The target is acyl carrier protein from Actinomycetes.

Target sequence: MTALVLQRLTELMVQCGDRDPAVDVALDDSIGDLSFEELGFDSLSLFNMCLQIENTYPVRLALDDVLAAETPNGLIDLVNENLSRSA

Starting minibinder: SPPPSPAARRLQRRLRRLLKDVLEFYLAGRAREAIERVDEQLRRGAAHGELVAALRQARSAVAKGDDDRFRASQFRALHLIRAIQ

A model of the two together, with the target as the first chain:
Amino acid sequence: MTALVLQRLTELMVQCGDRDPAVDVALDDSIGDLSFEELGFDSLSLFNMCLQIENTYPVRLALDDVLAAETPNGLIDLVNENLSRSA
Amino acid sequence: SPPPSPAARRLQRRLRRLLKDVLEFYLAGRAREAIERVDEQLRRGAAHGELVAALRQARSAVAKGDDDRFRASQFRALHLIRAIQ
């Protein structure tokens, strides 16, 4: 079981593609503490990310917790916390 | 594969707004409003057969409060929307 790291999450964020095109911030490993809103992601985008994470990792995420994570680092912590409980 | 046409992009945006509305109503416990939003789209008759099936699955899941089926329907619908040419 492999922990989620920022590089992997940014790859998923790029693959998601469901992002406000007006936001001109590069999705790289410097964005961990920027809010998802600042990065151009809304509730549906976050829901999409949640579904893709659940399809990739053996976790079930509470949508309210995902929305409350606010930042990529917050979501990473949530996912890895859930992965350690599933192990 | 080639980028979607401008018409396909407009349809994708409209359908994305539908899914966002349904999600937000569902998360707020406003099941009737989520169902009505789906029914409005189904009455338009523009959706493709597989997408119609996914929307009907979402509608049923919302009516029953079946979160697993709702998530499955949204995953299916989102993939179908992204495939529109």
């Amino acid at each position: 079981m492999t922990a989620l790291v920022l590089q992997r999450l940014t790859e998923l964020m790029v693959q998601c593609g469901d992002r406000d095109p007006a936001v001109d911030v590069a999705l790289d490993d410097s964005i961990g503490d920027l809010s998802f809103e600042e990065l151009g992601f809304d509730s549906l985008s976050l829901f999409n990310m949640c579904l893709q994470i659940e399809n990739t990792y053996p976790v079930r995420l509470a949508l309210d917790d995902v929305l409350a994570a606010e930042t990529p680092n917050g979501l990473i912590d949530l996912v890895n916390e859930n992965l350690s409980r599933s192990a | 594969s080639p980028p979607p046409s401008p018409a396909a992009r407009r349809l994708q945006r409209r359908l994305r707004r539908l899914l966002k509305d349904v999600l937000e109503f569902y998360l707020a416990g406003r099941a009737r409003e989520a169902i009505e939003r789906v029914d409005e789209q189904l009455r338009r008759g523009a959706a493709h057969g597989e997408l119609v099936a996914a929307l009907r699955q979402a509608r049923s899941a919302v009516a029953k409060g079946d979160d697993d089926r709702f998530r499955a329907s949204q995953f299916r619908a989102l993939h179908l929307i992204r495939a529109i040419q």

All structures and binding outcomes here are computed, not measured.

## Variant 1

The binder changes R to Q at position 71 and L to A at position 78, both in helix 4. R71 lies against target F47, L51 and R60, salt-bridges E54 and hydrogen-bonds to the L61 backbone, while L78 touches target N48. Predicted effect on binding: probable impairment, and a large one.

No reliable complex emerges. Losing the arginine's charge and reach is a plausible cause, but the mutations are not separated. The starting sequence remains the working design.

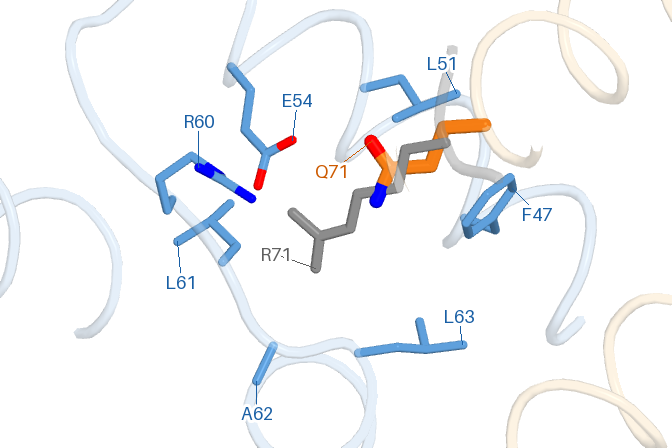
R to Q at position 71 near target F47, E54 and L61, with the old side chain gray, the new one orange and target residues blue. In every panel, a dashed line is a polar contact in that particular model; some don't hold up in repeat predictions, and the text doesn't count them.

## Variant 2

The mutations are R to M at position 82 and A to S at position 83. R82 hydrogen-bonds to the backbone of target Q15 and C16, and A83 has no persistent contact. According to the structural model, the pair leaves binding essentially unaffected.

M82 rests against target G17, perhaps offsetting the lost bonds, and S83 stays unengaged. Neither is kept.

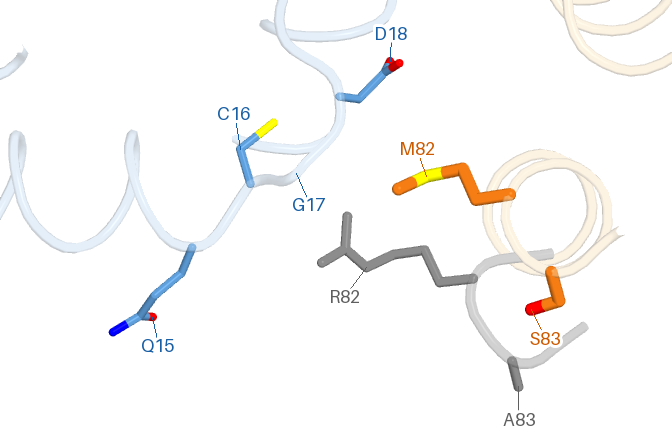
R to M at position 82 and A to S at position 83, with target Q15 through D18.

## Variant 3

D to Q at position 68 comes with F to L at position 75. D68 salt-bridges target R60, and F75 touches target L51. The computed outcome is a loss of binding.

L75 still meets target L51, but Q68 has no lasting partner, so the missing charge pair may be responsible.

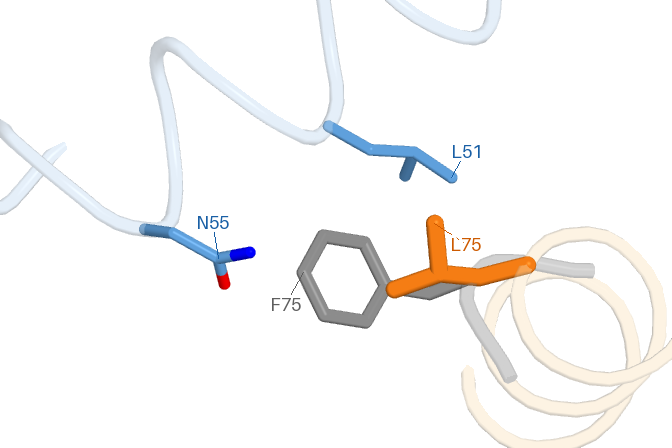
F to L at position 75, with target L51 and N55.

## Variant 4

F to E at position 75 alone replaces the ring that touches target L51. Compared with the working design, it is predicted to enhance affinity.

E75 keeps that contact and adds a hydrogen bond to target N55, which may account for the gain in this background. This variant becomes the working design.

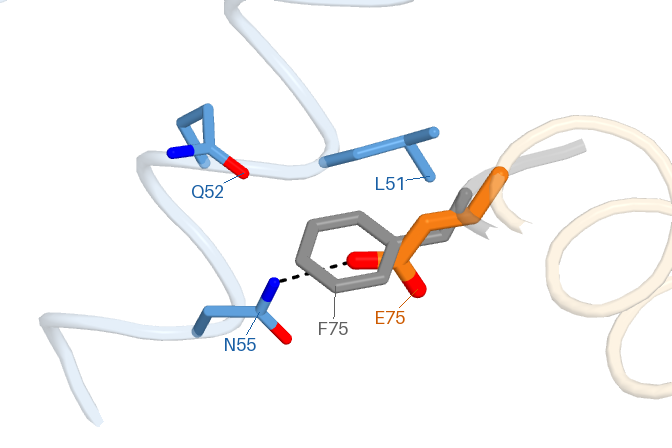
F to E at position 75, with target L51, Q52 and N55.

## Variant 5

Helix 1 takes R to K at position 16 and L to W at position 27. R16 salt-bridges target D18 and D42, hydrogen-bonds to S45 and touches L44, while L27 meets target L63. Relative to the working design, the pair makes the modelled interaction much weaker.

The binder cannot be placed with confidence. Lysine may be unable to span arginine's several partners, or tryptophan may be too bulky.

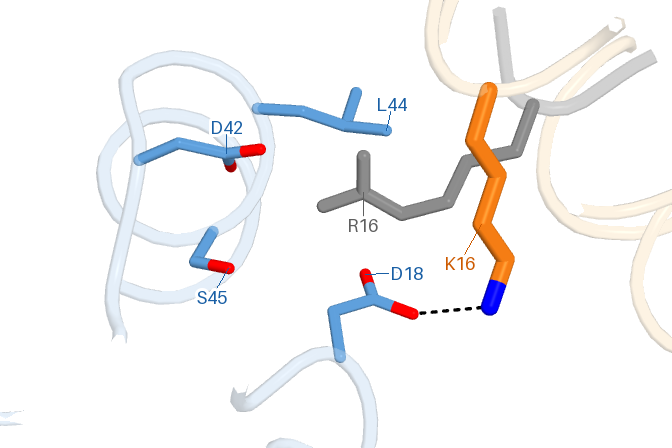
R to K at position 16, with target D18, D42, L44 and S45.

## Variant 6

L to V at position 19 joins R to S at position 71. L19 touches target L44, and R71 holds its network around target F47, E54 and L61. The prediction for binding: probable severe impairment.

V19 still reaches target L44, but S71 only grazes target F47 and L51, and binder D67 loses its salt bridge to target R60. Serine seems too short to stand in for arginine, though valine may also contribute.

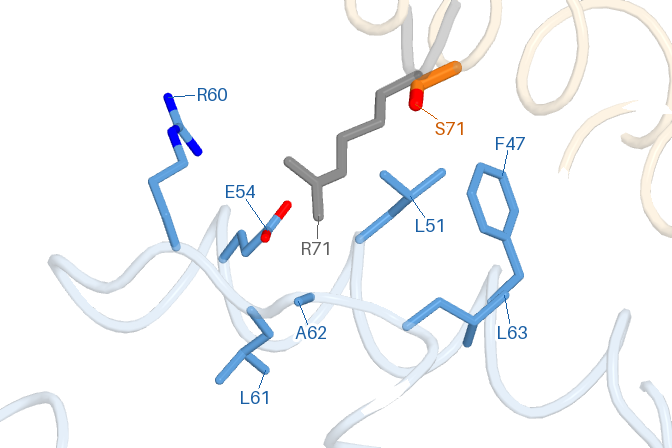
R to S at position 71, with target F47, L51, E54 and R60.

## Variant 7

The mutations are L to R at position 19 and L to I at position 23. Both leucines contact target L44, and L23 also meets target F47. According to the structural model, binding decreases sharply.

No dependable binding mode appears. A charge beside the target's nonpolar L44 could be costly, as could isoleucine's different branching.

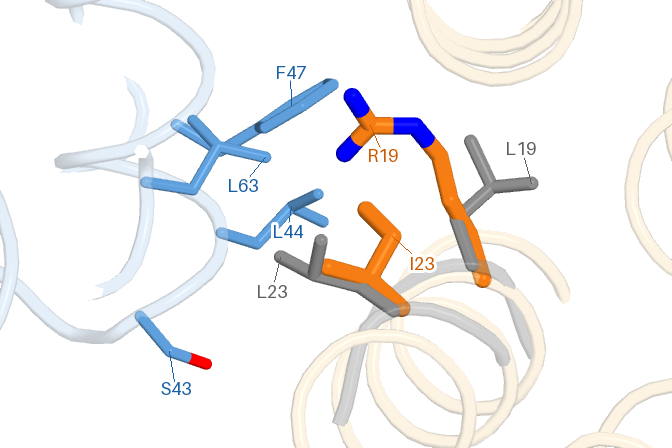
L to R at position 19 and L to I at position 23, overlaid on the earlier pose near target L44 and F47.

## Variant 8

L to D at position 23 accompanies R to K at position 71. L23 sits against target L44 and F47, and R71 pairs with target E54. The predicted outcome is a large loss of binding.

The complex is too uncertain to assign contacts. Lysine preserves the charge at 71, so an aspartate facing a hydrophobic patch is the likelier problem.

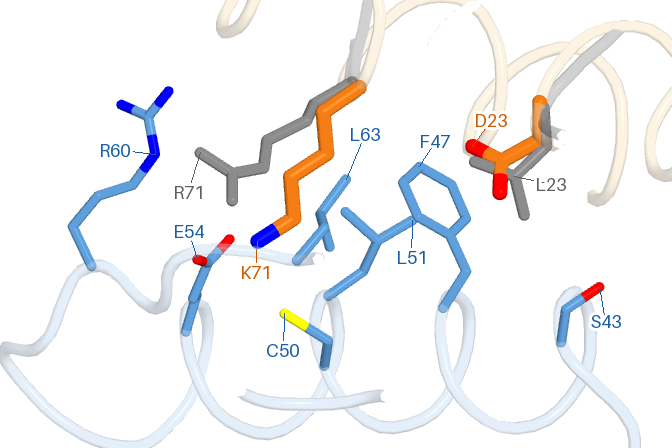
L to D at position 23 and R to K at position 71, overlaid on the earlier pose near target F47 and E54.

## Variant 9

E to H at position 24 comes with R to F at position 71. E24 hydrogen-bonds to target S43, and R71 bonds to target E54 and L61. Compared with the working design, the pair is predicted to reduce affinity greatly.

No reliable arrangement is found. Phenylalanine can make neither of the arginine's polar bonds, which may explain part of the loss.

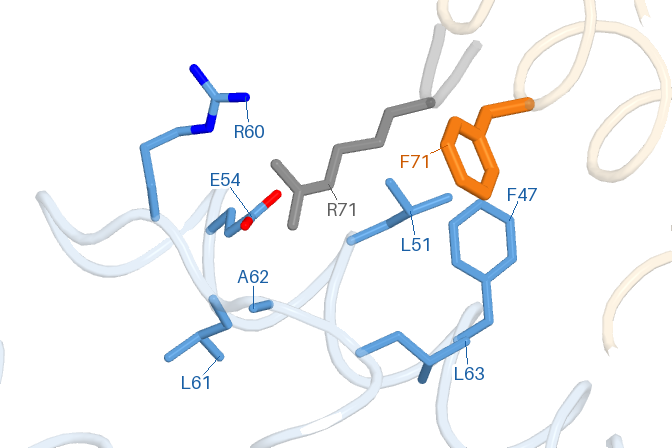
R to F at position 71, with target F47, E54 and L61.

## Variant 10

E to K at position 24 reverses the charge of the residue bonded to target S43. Relative to the working design, it makes the computed interaction weaker.

K24 finds no stable partner, probably because lysine cannot accept a hydrogen bond from the serine as glutamate can.

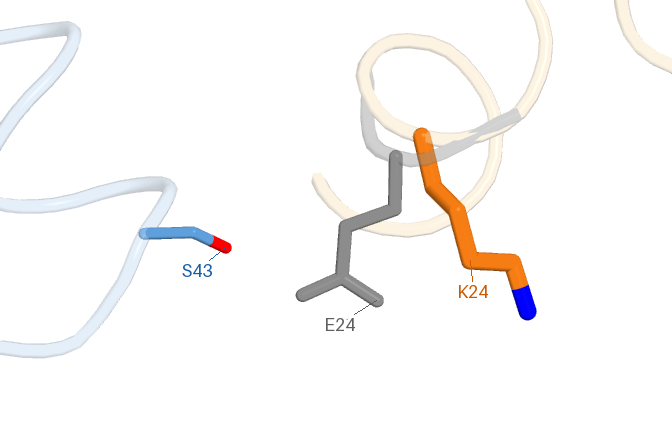
E to K at position 24, with target S43.

## Variant 11

The mutations are K to Y at position 20 and L to W at position 27. K20 salt-bridges target D42 and touches L44, while L27 contacts target L63. Expected effect on binding: probable major impairment.

The model settles on no convincing complex. Tyrosine removes a charge pair, and both variants carrying W27 fare badly, although the tryptophan is not tested alone.

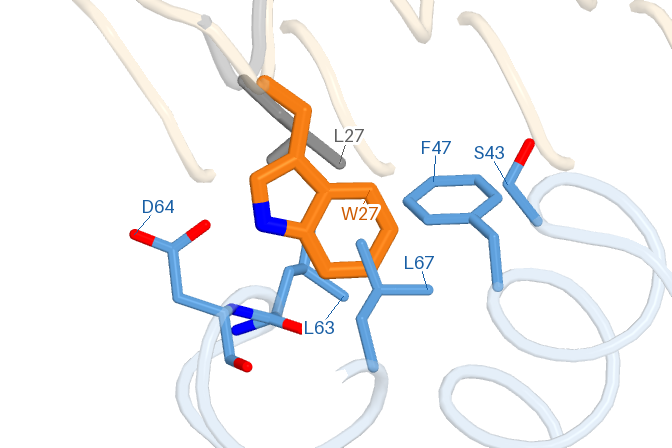
L to W at position 27, overlaid on the earlier pose near target L63, D64 and L67.

## Variant 12

D to H at position 67 replaces an acid paired with target R60. According to the structural model, it decreases binding.

H67 makes no sustained contact, while binder L23 picks up target L63. Removing a negative charge near the target's arginine is a plausible cost.

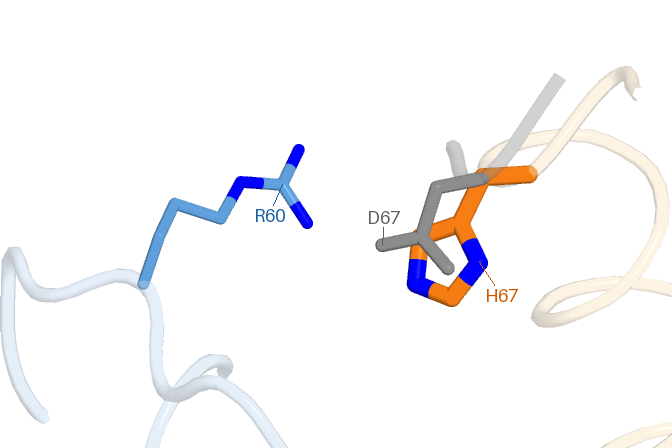
D to H at position 67, with target R60.

## Variant 13

L to W at position 23 joins R to Y at position 71. Both old residues touch target F47, with L23 also on target L44 and R71 paired with target E54. The modelled outcome is a steep loss of binding.

There is no trustworthy placement. Two large rings may crowd the target's F47, and tyrosine cannot supply the salt bridge.

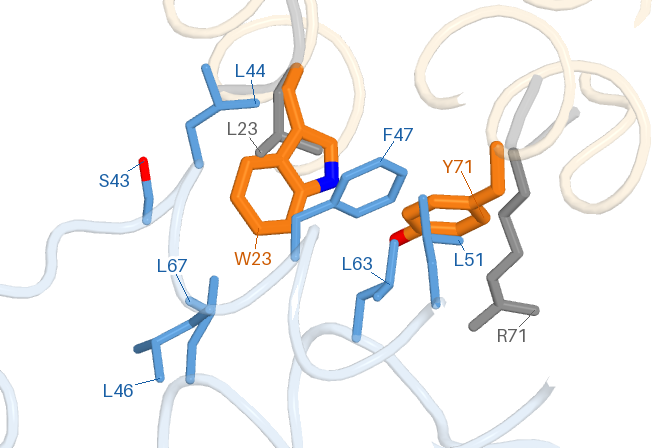
L to W at position 23 and R to Y at position 71, overlaid on the earlier pose near target L44, F47 and L51.

## Variant 14

D to E at position 67 comes with Q to L at position 74. D67 salt-bridges target R60, and Q74 lies against target F47. Compared with the working design, the pair is predicted to enhance affinity.

L74 and now L78 contact target F47, while E67 gives up the salt bridge and only brushes target L63. Binder K20 loses its bridge to target D42, and binder R16 and R71 lose packing against target D18 and L51, respectively. Better hydrophobic cover of the target's F47 may outweigh these losses, but neither mutation is isolated. Both enter the working design.

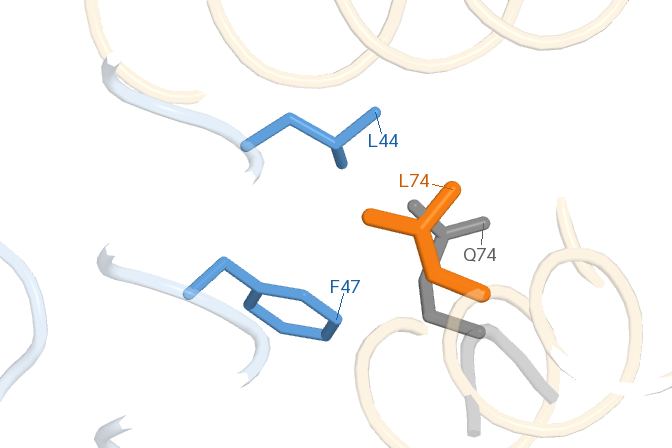
Q to L at position 74, with target L44 and F47.

## Variant 15

The mutations are K to Q at position 20 and R to N at position 71. K20 currently touches target D42 and L44, while R71 contacts target F47, R60 and L63 and bonds to E54 and L61. Relative to the working design, the predicted interaction is weaker.

Q20 retains only target L44, and N71 only target F47. Binder L78 shifts from target F47 to N48, and binder E24 loses packing against target S43. The missing polar bonds at 71 probably contribute.

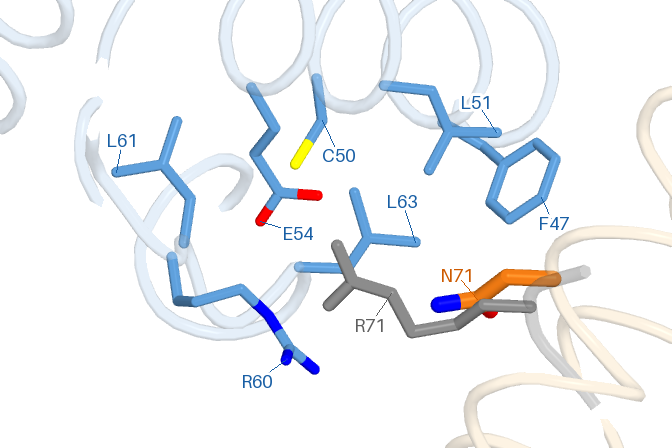
R to N at position 71, with target F47, E54 and L61.

## Variant 16

E to F at position 75 accompanies R to M at position 82. In the working design, E75 touches target L51 without its earlier hydrogen bond, and R82 salt-bridges target D18. Predicted effect on binding: probable improvement.

F75 spreads across target F47, N48, L51 and Q52, while M82 skims target C16, G17 and N48. Binder R16, K20 and R71 recover the contacts lost in variant 14, and L78 leaves target F47. Since glutamate outperforms phenylalanine in variant 4, the ring may fit better beside L74, or M82 may supply the benefit. Both mutations are carried forward.

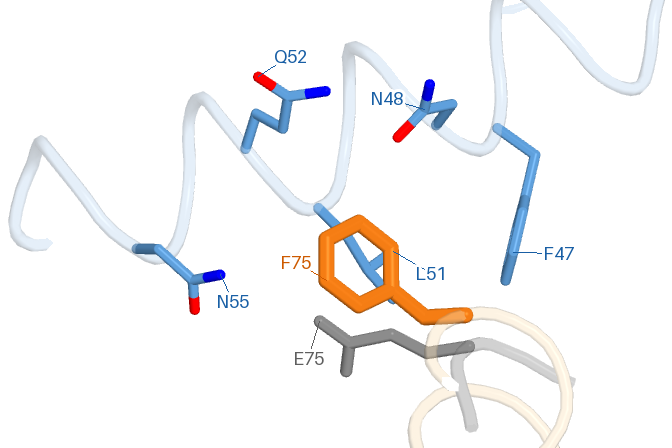
E to F at position 75, with target F47, N48, L51 and Q52.

## Variant 17

R to K at position 71 is made alone. R71 touches target F47, L51 and L63 and bonds to E54 and the L61 backbone. According to the structural model, binding is about the same.

K71 reproduces these contacts, although it sits near the like-charged target R60. Binder L27 gains target L67, binder E67 touches target L63 and bonds to its backbone, and binder F75 loses target N48. A long, positive side chain appears sufficient here, which points toward D23 as the trouble in variant 8. The working design keeps R71.

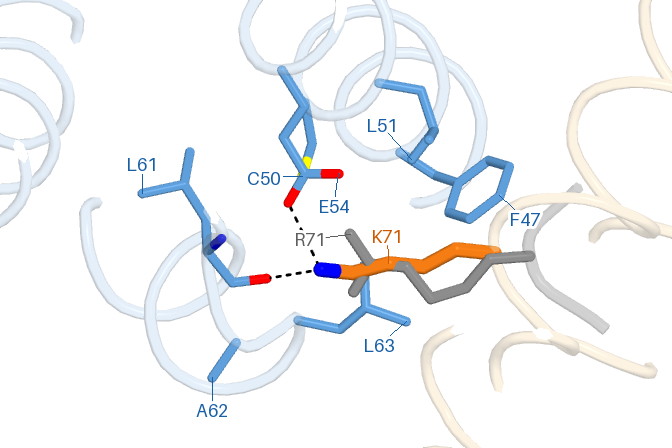
R to K at position 71, with target F47, L51, E54 and L61.

## Final design

The best design is variant 16, predicted to bind far better than the start. Its net mutations are D to E at position 67, Q to L at position 74 and R to M at position 82.

Final sequence: SPPPSPAARRLQRRLRRLLKDVLEFYLAGRAREAIERVDEQLRRGAAHGELVAALRQARSAVAKGDEDRFRASLFRALHLIMAIQ

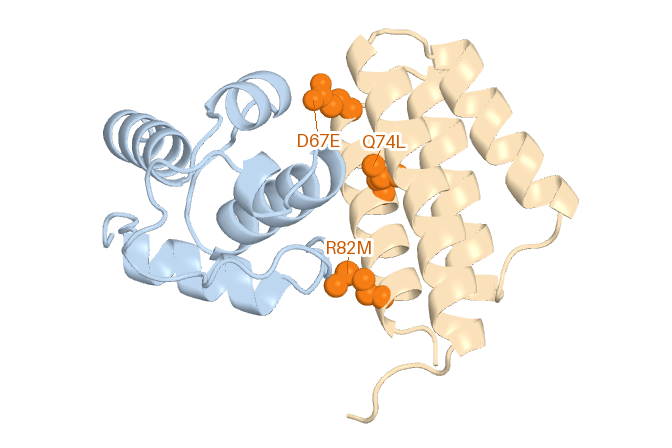
The final complex, with the target pale blue, the binder pale orange and side chains that differ from the start as orange spheres.

## What the predictions favor

The predictions favor nonpolar cover for target L44, F47, L51 and L63, supplied by binder leucines 19, 23, 27, 74 and 78 together with F75. The preference at 75 seems to depend on its neighbors, since glutamate does better in the starting background.

Around this patch they favor complementary polar groups: binder R16 and K20 facing the target's acidic D18 and D42, binder E24 bonded to target S43, and acids at 67 and 68, the latter paired with target R60. Binder H79 adds a hydrogen bond to target N48. Position 71 is best served by arginine or lysine, which reach both target E54 and the L61 backbone.

They disfavor lysine at 24 and histidine at 67. On the less certain evidence of paired mutations, they also disfavor uncharged residues at 20, 68 or 71, charges at 19 or 23, and tryptophan at 23 or 27.